# Fitting a nanobody to a helix and strand of a lipoprotein

The site on this lipoprotein posed a mixed chemical problem. A helix offered small nonpolar side chains among polar ones, while a neighboring loop and strands offered backbone groups and side chains able to form hydrogen bonds. A binder had to cover the greasy parts without stranding polar groups. All structures and binding outcomes here were computed, not measured.

Target sequence: MKKFAVVLSVPLLLSACAYFQKNPDAGEPVTDTTTQRSVNDVVACLTQVATSHNAAFKSTAIPQGQMLDFGDSNIIKVRSDNGATTYRFYAGKRHVNNLWIETAGKTCAP

Starting nanobody: QVQLQESGGGLVQAGGSLRLSCAASGNEDGFDMMGWYRQAPGKEREFVAAINAEGNKYYADSVKGRFTISRDNAKNTVYLQMNSLKPEDTAVYYCASLTRMYWGQGTQVTVSS

This is the structural model for those sequences.
């Protein structure tokens, strides 16, 4: 009698391409600058700018700072680093309504 | 649908204090980033303070050292303690969900000299 074990491999490993939900740390930042403003002042500025564009966002703690998620994989990371603040923008999908995000660092992290 | 209800506004003399409350009802996802804004007559609505779910606090320069934002996550409520009030603080104060971008009805604060 021959017994064959059927291995059910679910092709849902393609859904394990959880990379479609972009890892904020995986890509190259479009903007990578520093400022003498504190993390809190940068985030306060970004909050004001986002509100002026009616843009919702989430703020999540990361080591030494905050990650701001504006949707469509547009991420800003703001961290305290060695007496200054790093500002990194990871560009996602662009729309006419969210182009302001790319230049927000000129205002909020000069 | 989430609703934001402000309370605690009123008339106060310069140098006085008020505490605003913003109670939210309806769902849990709207309370990640919460804020207070104000609008004086003839002016645009301006940022006052914000607080995230972890309790990190952010302030406009005009209110630093005088106003304190806080939250009670168990009650889905955000507070604004306003001390050393000035006539220029006179405005309608709005609570906002910044995660969802919607607003309460506002509460009037009037500071007399």
């Amino acid at each position: 009698m021959k017994k064959f074990a059927v291995v059910l491999s679910v092709p849902l490993l393609l859904s394990a391409c959880a990379y479609f939900q972009k890892n904020p740390d995986a890509g190259e930042p479009v903007t990578d600058t520093t400022t003498q403003r504190s993390v809190n002042d940068v985030v306060a500025c970004l909050t004001q700018v986002a509100t002026s564009h009616n843009a919702a966002f989430k703020s999540t703690a990361i080591p030494q700072g905050q990650m701001l998620d504006f949707g469509d994989s547009n991420i800003i990371k703001v961290r305290s680093d060695n007496g200054a603040t790093t500002y990194r923008f990871y560009a996602g999908k662009r729309h006419v309504n969210n182009l302001w995000i790319e230049t927000a660092g000129k205002t909020c992290a000069p | 649908q989430v609703q934001l209800q402000e309370s605690g506004g009123g008339l106060v003399q310069a140098g006085g204090s008020l505490r605003l409350s913003c109670a939210a009802s309806g769902n849990e996802d709207g309370f990640d980033m919460m804020g207070w804004y104000r609008q004086a007559p003839g002016k645009e609505r301006e940022f006052v303070a914000a607080i995230n779910a972890e309790g990190n606090k952010y302030y406009a320069d005009s209110v630093k050292g005088r106003f304190t934002i806080s939250r009670d996550n168990a009650k889905n409520t955000v507070y604004l303690q306003m001390n050393s009030l000035k006539p220029e603080d006179t405005a309608v104060y709005y609570c906002a969900s910044l995660t969802r971008m919607y607003w309460g009805q506002g509460t009037q604060v009037t500071v007399s000299s």

Numbering runs sequentially along each chain rather than following an antibody convention, and every edit was to the binder.

## 1. Thr99Ser/Met101Gly

The Thr99Ser/Met101Gly variant looked like a far worse binder than the running best, then the starting design. In CDR3, Thr99 had only grazed the target, but Met101 had lain against the target's Asn54, Ala55 and Ala56. The variant had no reliable docked structure. Losing methionine's bulk was a plausible cause, though the edits were not separated.

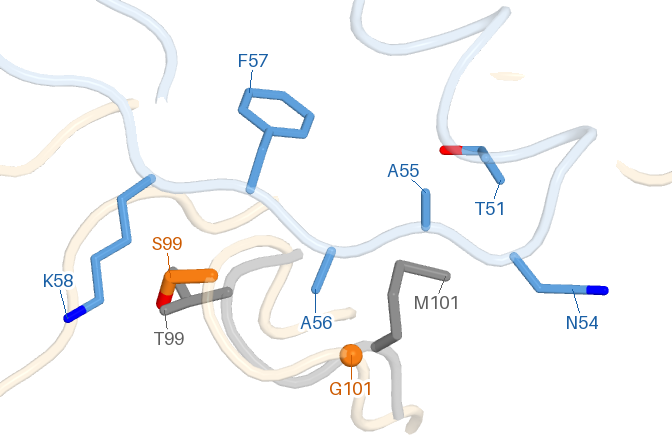
Thr99Ser/Met101Gly near target residues Asn54 to Lys58, with old side chains gray, new ones orange and target residues blue. Throughout, dashed lines are the polar contacts of just the one model drawn; the text counts only contacts that most of the models share.

## 2. Asn52Asp/Leu98Arg

With Asn52Asp/Leu98Arg, the binder was expected to bind far less tightly. Asn52 in CDR2 had hydrogen-bonded to the target's Gln66, and Leu98 in CDR3 had paired backbone to backbone with the target's Phe57. No dependable placement emerged. Either new charge might have been costly to bury.

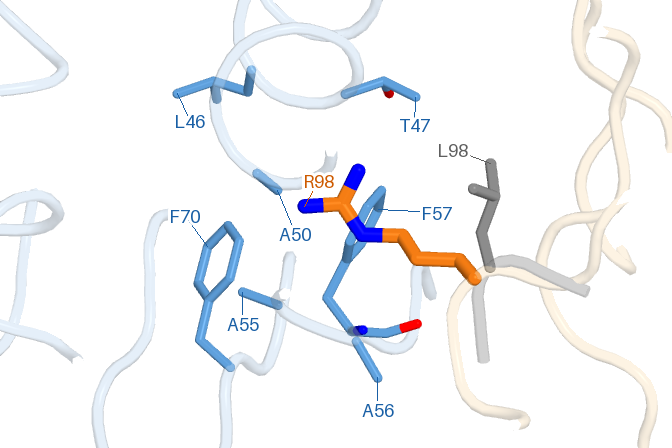
Leu98Arg, overlaid on the earlier pose, near the target's Thr47, Ala50 and Phe57.

## 3. Asn56Thr/Tyr58Leu

Taken as a pair, Asn56Thr/Tyr58Leu appeared roughly binding-neutral in the model and was not kept. In CDR2, Thr56 lost asparagine's hydrogen bond to the target's Gln66. Leu58 still met Asn40 and Val43 on the target helix but, unlike tyrosine, missed Ala44. A new hydrogen bond from binder Asn52 to the target's Ser59 backbone may have compensated.

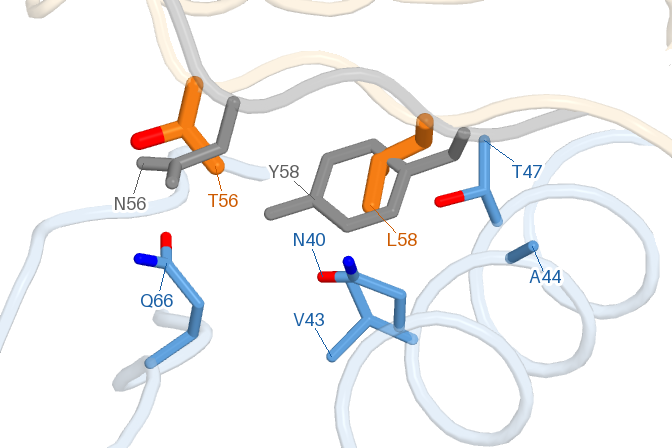
Asn56Thr/Tyr58Leu beside the target's Asn40, Val43, Ala44 and Gln66.

## 4. Asp32Asn

Benchmarked against the running best, the Asp32Asn variant ranked higher for predicted binding and replaced it. Asp32 in CDR1 had only skimmed the target's Lys58 and Ser59. Asn32 rested against Lys58 and hydrogen-bonded to the Ser59 backbone. An amide can donate hydrogen bonds where a carboxylate cannot, which may have suited this strand.

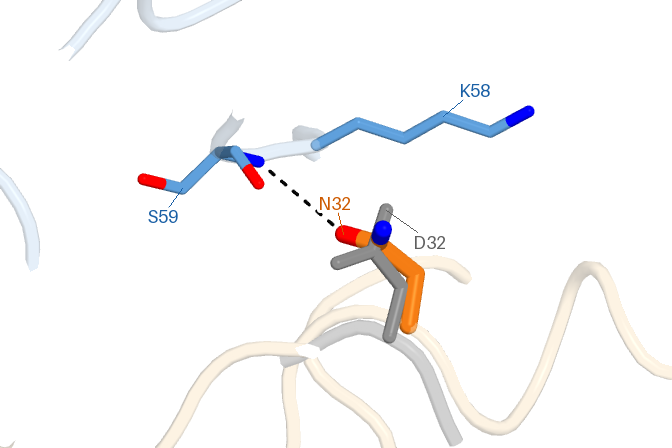
Asp32Asn beside the target's Lys58 and Ser59.

## 5. Leu98Asp

Carrying Leu98Asp, the binder formed a predicted interaction far weaker than that of the running best. Leucine's backbone bond to the target's Phe57 gave way to an uncertain binding mode. Aspartate has the same backbone, so the side chain seemed to matter, perhaps because a charge near that bond was hard to strip of water.

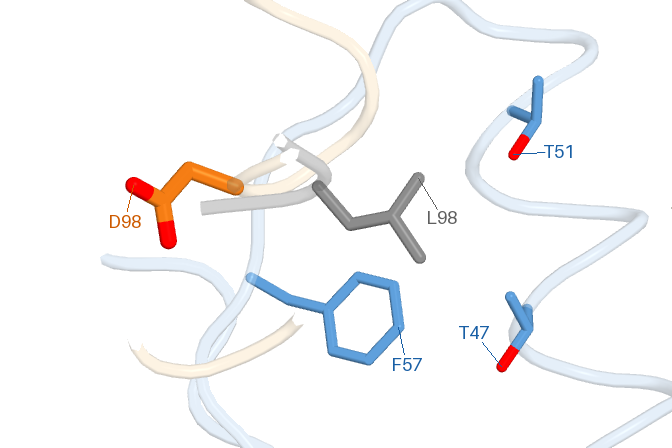
Leu98Asp, overlaid on the earlier pose, near the target's Thr47, Thr51 and Phe57.

## 6. Tyr58Ser

With Tyr58Ser, the predicted affinity fell sharply. Tyrosine had covered the target's Asn40, Val43 and Ala44, whereas the serine variant could not be placed with confidence. Serine was probably too small and polar to cover this helix face.

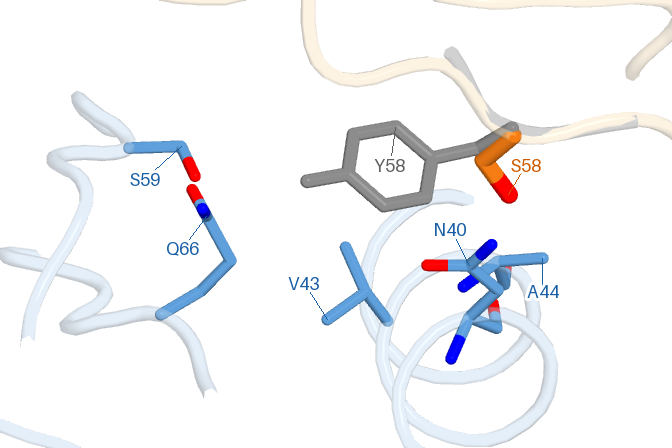
Tyr58Ser, overlaid on the earlier pose, near the target's Asn40, Val43 and Ala44.

## 7. Tyr59Gln

The Tyr59Gln variant looked like a worse binder than the running best in the model. Both side chains at this CDR2 position made only glancing contact with the target's Ala44, so the contacts did not explain the decline.

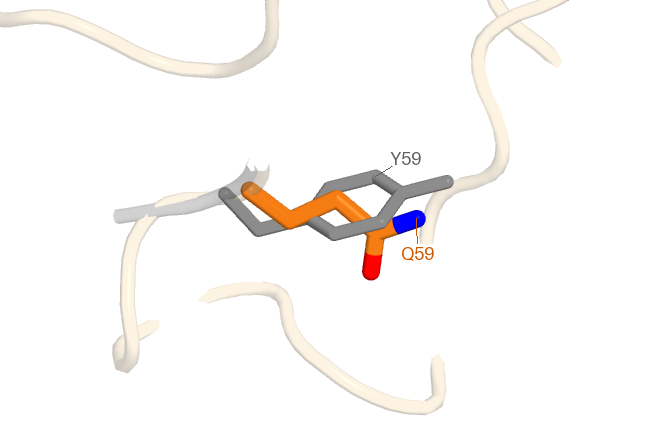
Tyr59Gln, with no target residue near enough to be drawn.

## 8. Leu98Ser

With Leu98Ser, the binder was expected to bind far less tightly. No trustworthy complex replaced the one in which leucine's backbone met the target's Phe57. Serine is neutral, so charge alone could not explain this position's sensitivity. Leucine's nonpolar bulk may have held CDR3 in shape.

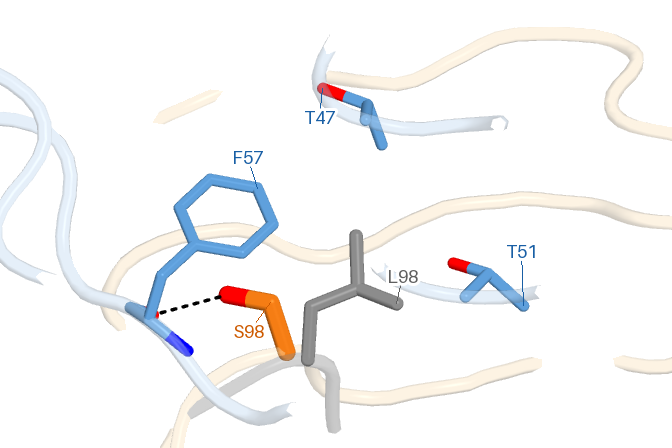
Leu98Ser near the target's Thr47, Thr51 and Phe57.

## 9. Lys57Ala/Thr99Ser

Taken together, Lys57Ala/Thr99Ser appeared to favor binding in the model, and both edits joined Asp32Asn in the running best. CDR2 position 57 still only brushed the target's Asn40. Position 99, now lying against the target's Lys58, kept that contact as serine, while binder Asn32 lost its hydrogen bond to the target's Ser59. These contacts did not explain the gain, and neither edit could be credited alone. Tolerance of Ser99 here did cast suspicion on Met101Gly in the first variant.

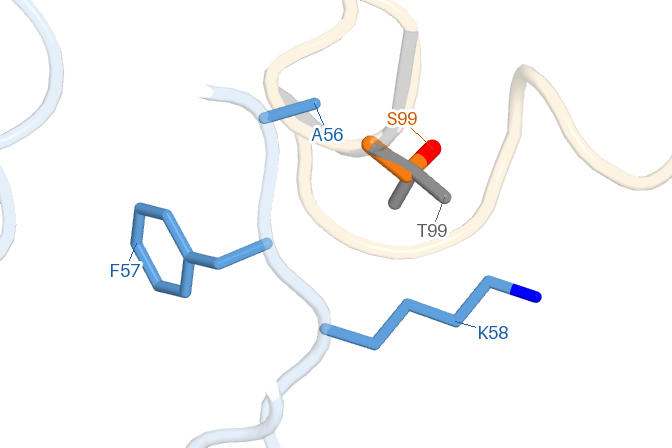
Thr99Ser beside the target's Ala56, Phe57 and Lys58.

## 10. Tyr58Gly

Benchmarked against the running best, the Tyr58Gly variant ranked far lower for predicted binding. Tyr58 had covered the helix and by now also hydrogen-bonded to the target's Gln66. Glycine offered no side chain for either role, and the docking became unreliable.

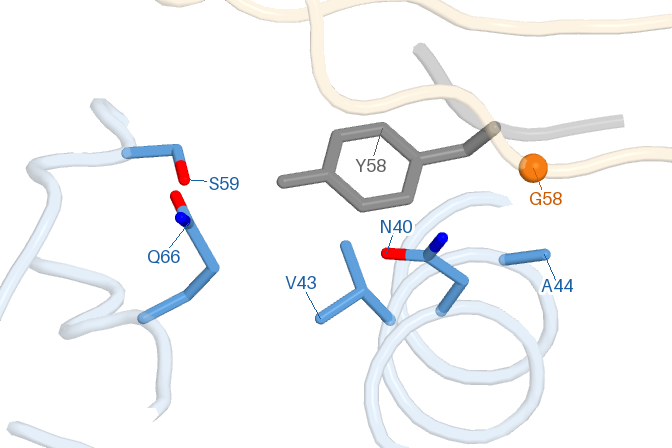
Tyr58Gly near the target's Asn40, Val43, Ala44 and Gln66.

## 11. Tyr58Gln

Carrying Tyr58Gln, the binder formed a far weaker predicted interaction than the running best. Glutamine had length and hydrogen-bonding ability, yet yielded no convincing complex. Since leucine had been tolerated alongside Asn56Thr, the patch around the target's Val43 seemed to need nonpolar bulk.

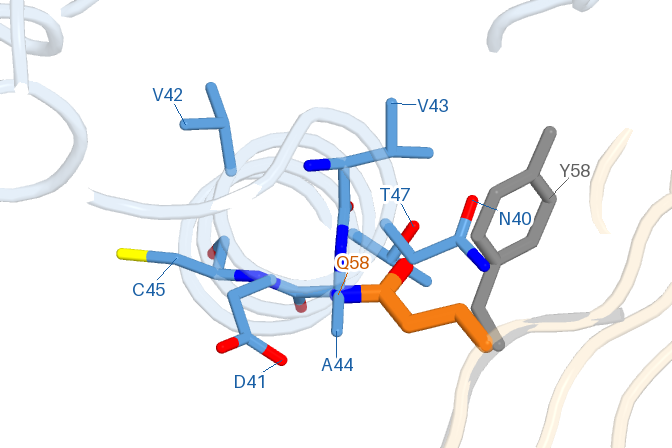
Tyr58Gln, overlaid on the earlier pose, near target residues Asn40 to Cys45 and Thr47.

## 12. Asn32Val

With Asn32Val, the predicted affinity fell. Valine leaned on the target's Lys58 as asparagine had, and binder Asn52 even gained a hydrogen bond to the target's Ser59. The contacts left the loss unexplained, though a neutral polar residue seemed to suit this spot better than an acidic or greasy one.

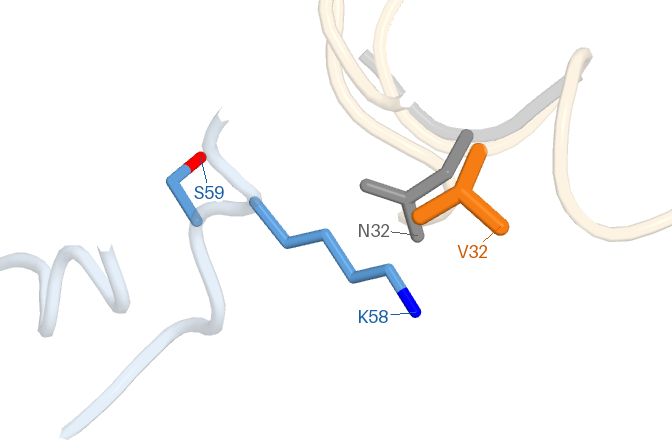
Asn32Val beside the target's Lys58 and Ser59.

## 13. Asn52Leu

The Asn52Leu variant looked like a far worse binder than the running best, with no credible modeled placement. Leucine resembles asparagine in size but could not reproduce its hydrogen bond to the target's Gln66, suggesting that this position needed the amide.

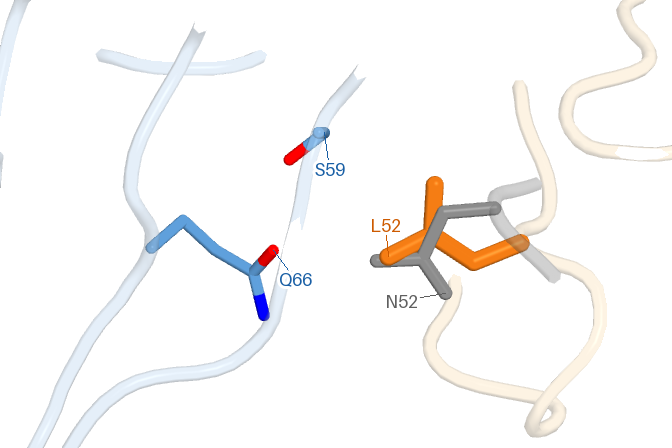
Asn52Leu near the target's Ser59 and Gln66.

## 14. Tyr58Phe

With Tyr58Phe, the binder was expected to bind far more tightly, and this variant became the running best. The ring kept its contacts with the target's Asn40, Val43 and Ala44, and rested against Gln66 instead of hydrogen-bonding to it. Binder Asn52 also settled against the target's Ser59. The hydroxyl may have cost more to bury than its hydrogen bond repaid.

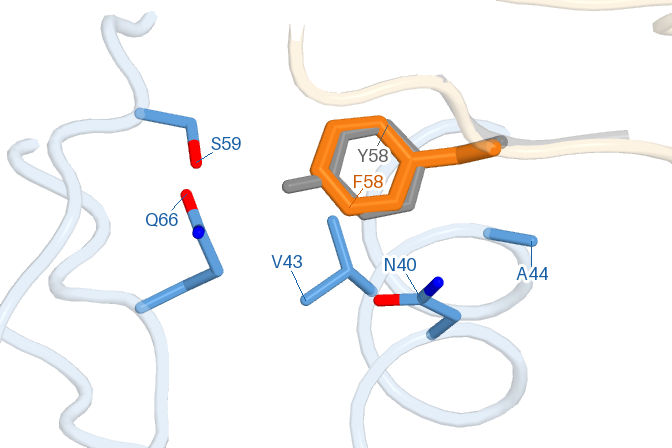
Tyr58Phe beside the target's Asn40, Val43, Ala44 and Gln66.

## 15. Asn52Gly/Leu98Thr

Taken together, Asn52Gly/Leu98Thr appeared to disfavor binding strongly in the model. Gly52 lost asparagine's hydrogen bonds to the target's Gln66 and Ser59 backbone. Thr98 kept the backbone pairing with the target's Phe57 and added hydrogen bonding and close contact there. Binder Asn32 regained its bond to Ser59, but binder Glu54, Ser99 and Met101 lost contact with the target's Thr60, Lys58 and Asn54, respectively. The missing amide was a likely contributor, although neither edit was isolated.

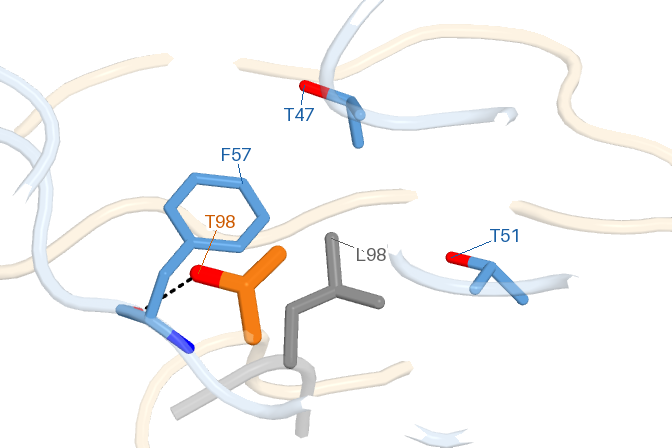
Leu98Thr near the target's Thr47, Thr51 and Phe57.

## 16. Met33Leu/Glu54Asp

Benchmarked against the running best, the Met33Leu/Glu54Asp variant ranked lower for predicted binding. Leu33 in CDR1 retained methionine's contacts with the target's Phe57 and Ser59. Asp54 in CDR2 kept the hydrogen bond to the target's Ala61 backbone but no longer reached Thr60. Its shorter reach may have mattered, but so might leucine's branched shape.

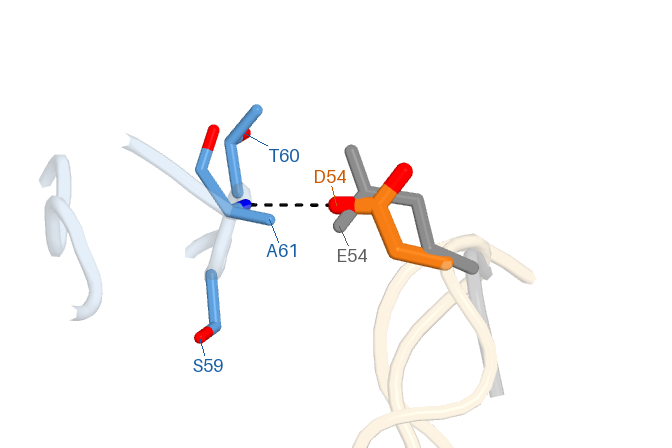
Glu54Asp beside the target's Ser59, Thr60 and Ala61.

## The resulting design

The best design carried Asp32Asn/Lys57Ala/Tyr58Phe/Thr99Ser. It was predicted to bind far better than the starting nanobody, with a confidently modeled interface.

Final sequence: QVQLQESGGGLVQAGGSLRLSCAASGNEDGFNMMGWYRQAPGKEREFVAAINAEGNAFYADSVKGRFTISRDNAKNTVYLQMNSLKPEDTAVYYCASLSRMYWGQGTQVTVSS

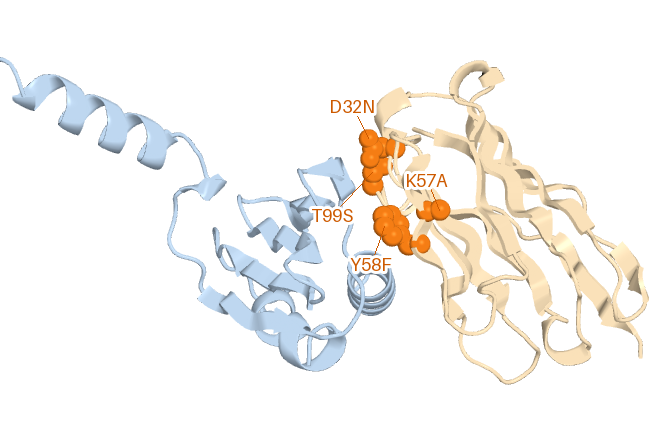
The final complex, with the target pale blue, the binder pale orange and side chains that differ from the start as orange spheres.

## What this target wants from a binder

The predictions favored a large nonpolar side chain at binder position 58, best of all phenylalanine, over the target helix at Val43 and Ala44. Along the target strands, they favored neutral amides at binder positions 32 and 52. In CDR3 they favored Leu98, whose backbone paired with the target's Phe57. Evidence for keeping binder Met33, Glu54 and Met101, and for adopting Ala57 and Ser99, came only from paired edits.

The binder's framework also carried the modeled interface, though it went untested. Tyr37, Phe47 and Trp103 lay against the target helix, and Lys64 formed a salt bridge with the target's Asp41, which also had the like charge of binder Asp61 nearby.

The predictions disfavored small or strongly polar residues at binder position 58, aspartate or serine at 98, valine at 32, and losing the amide at 52. They also favored keeping binder Tyr59 despite its slight contact with the target.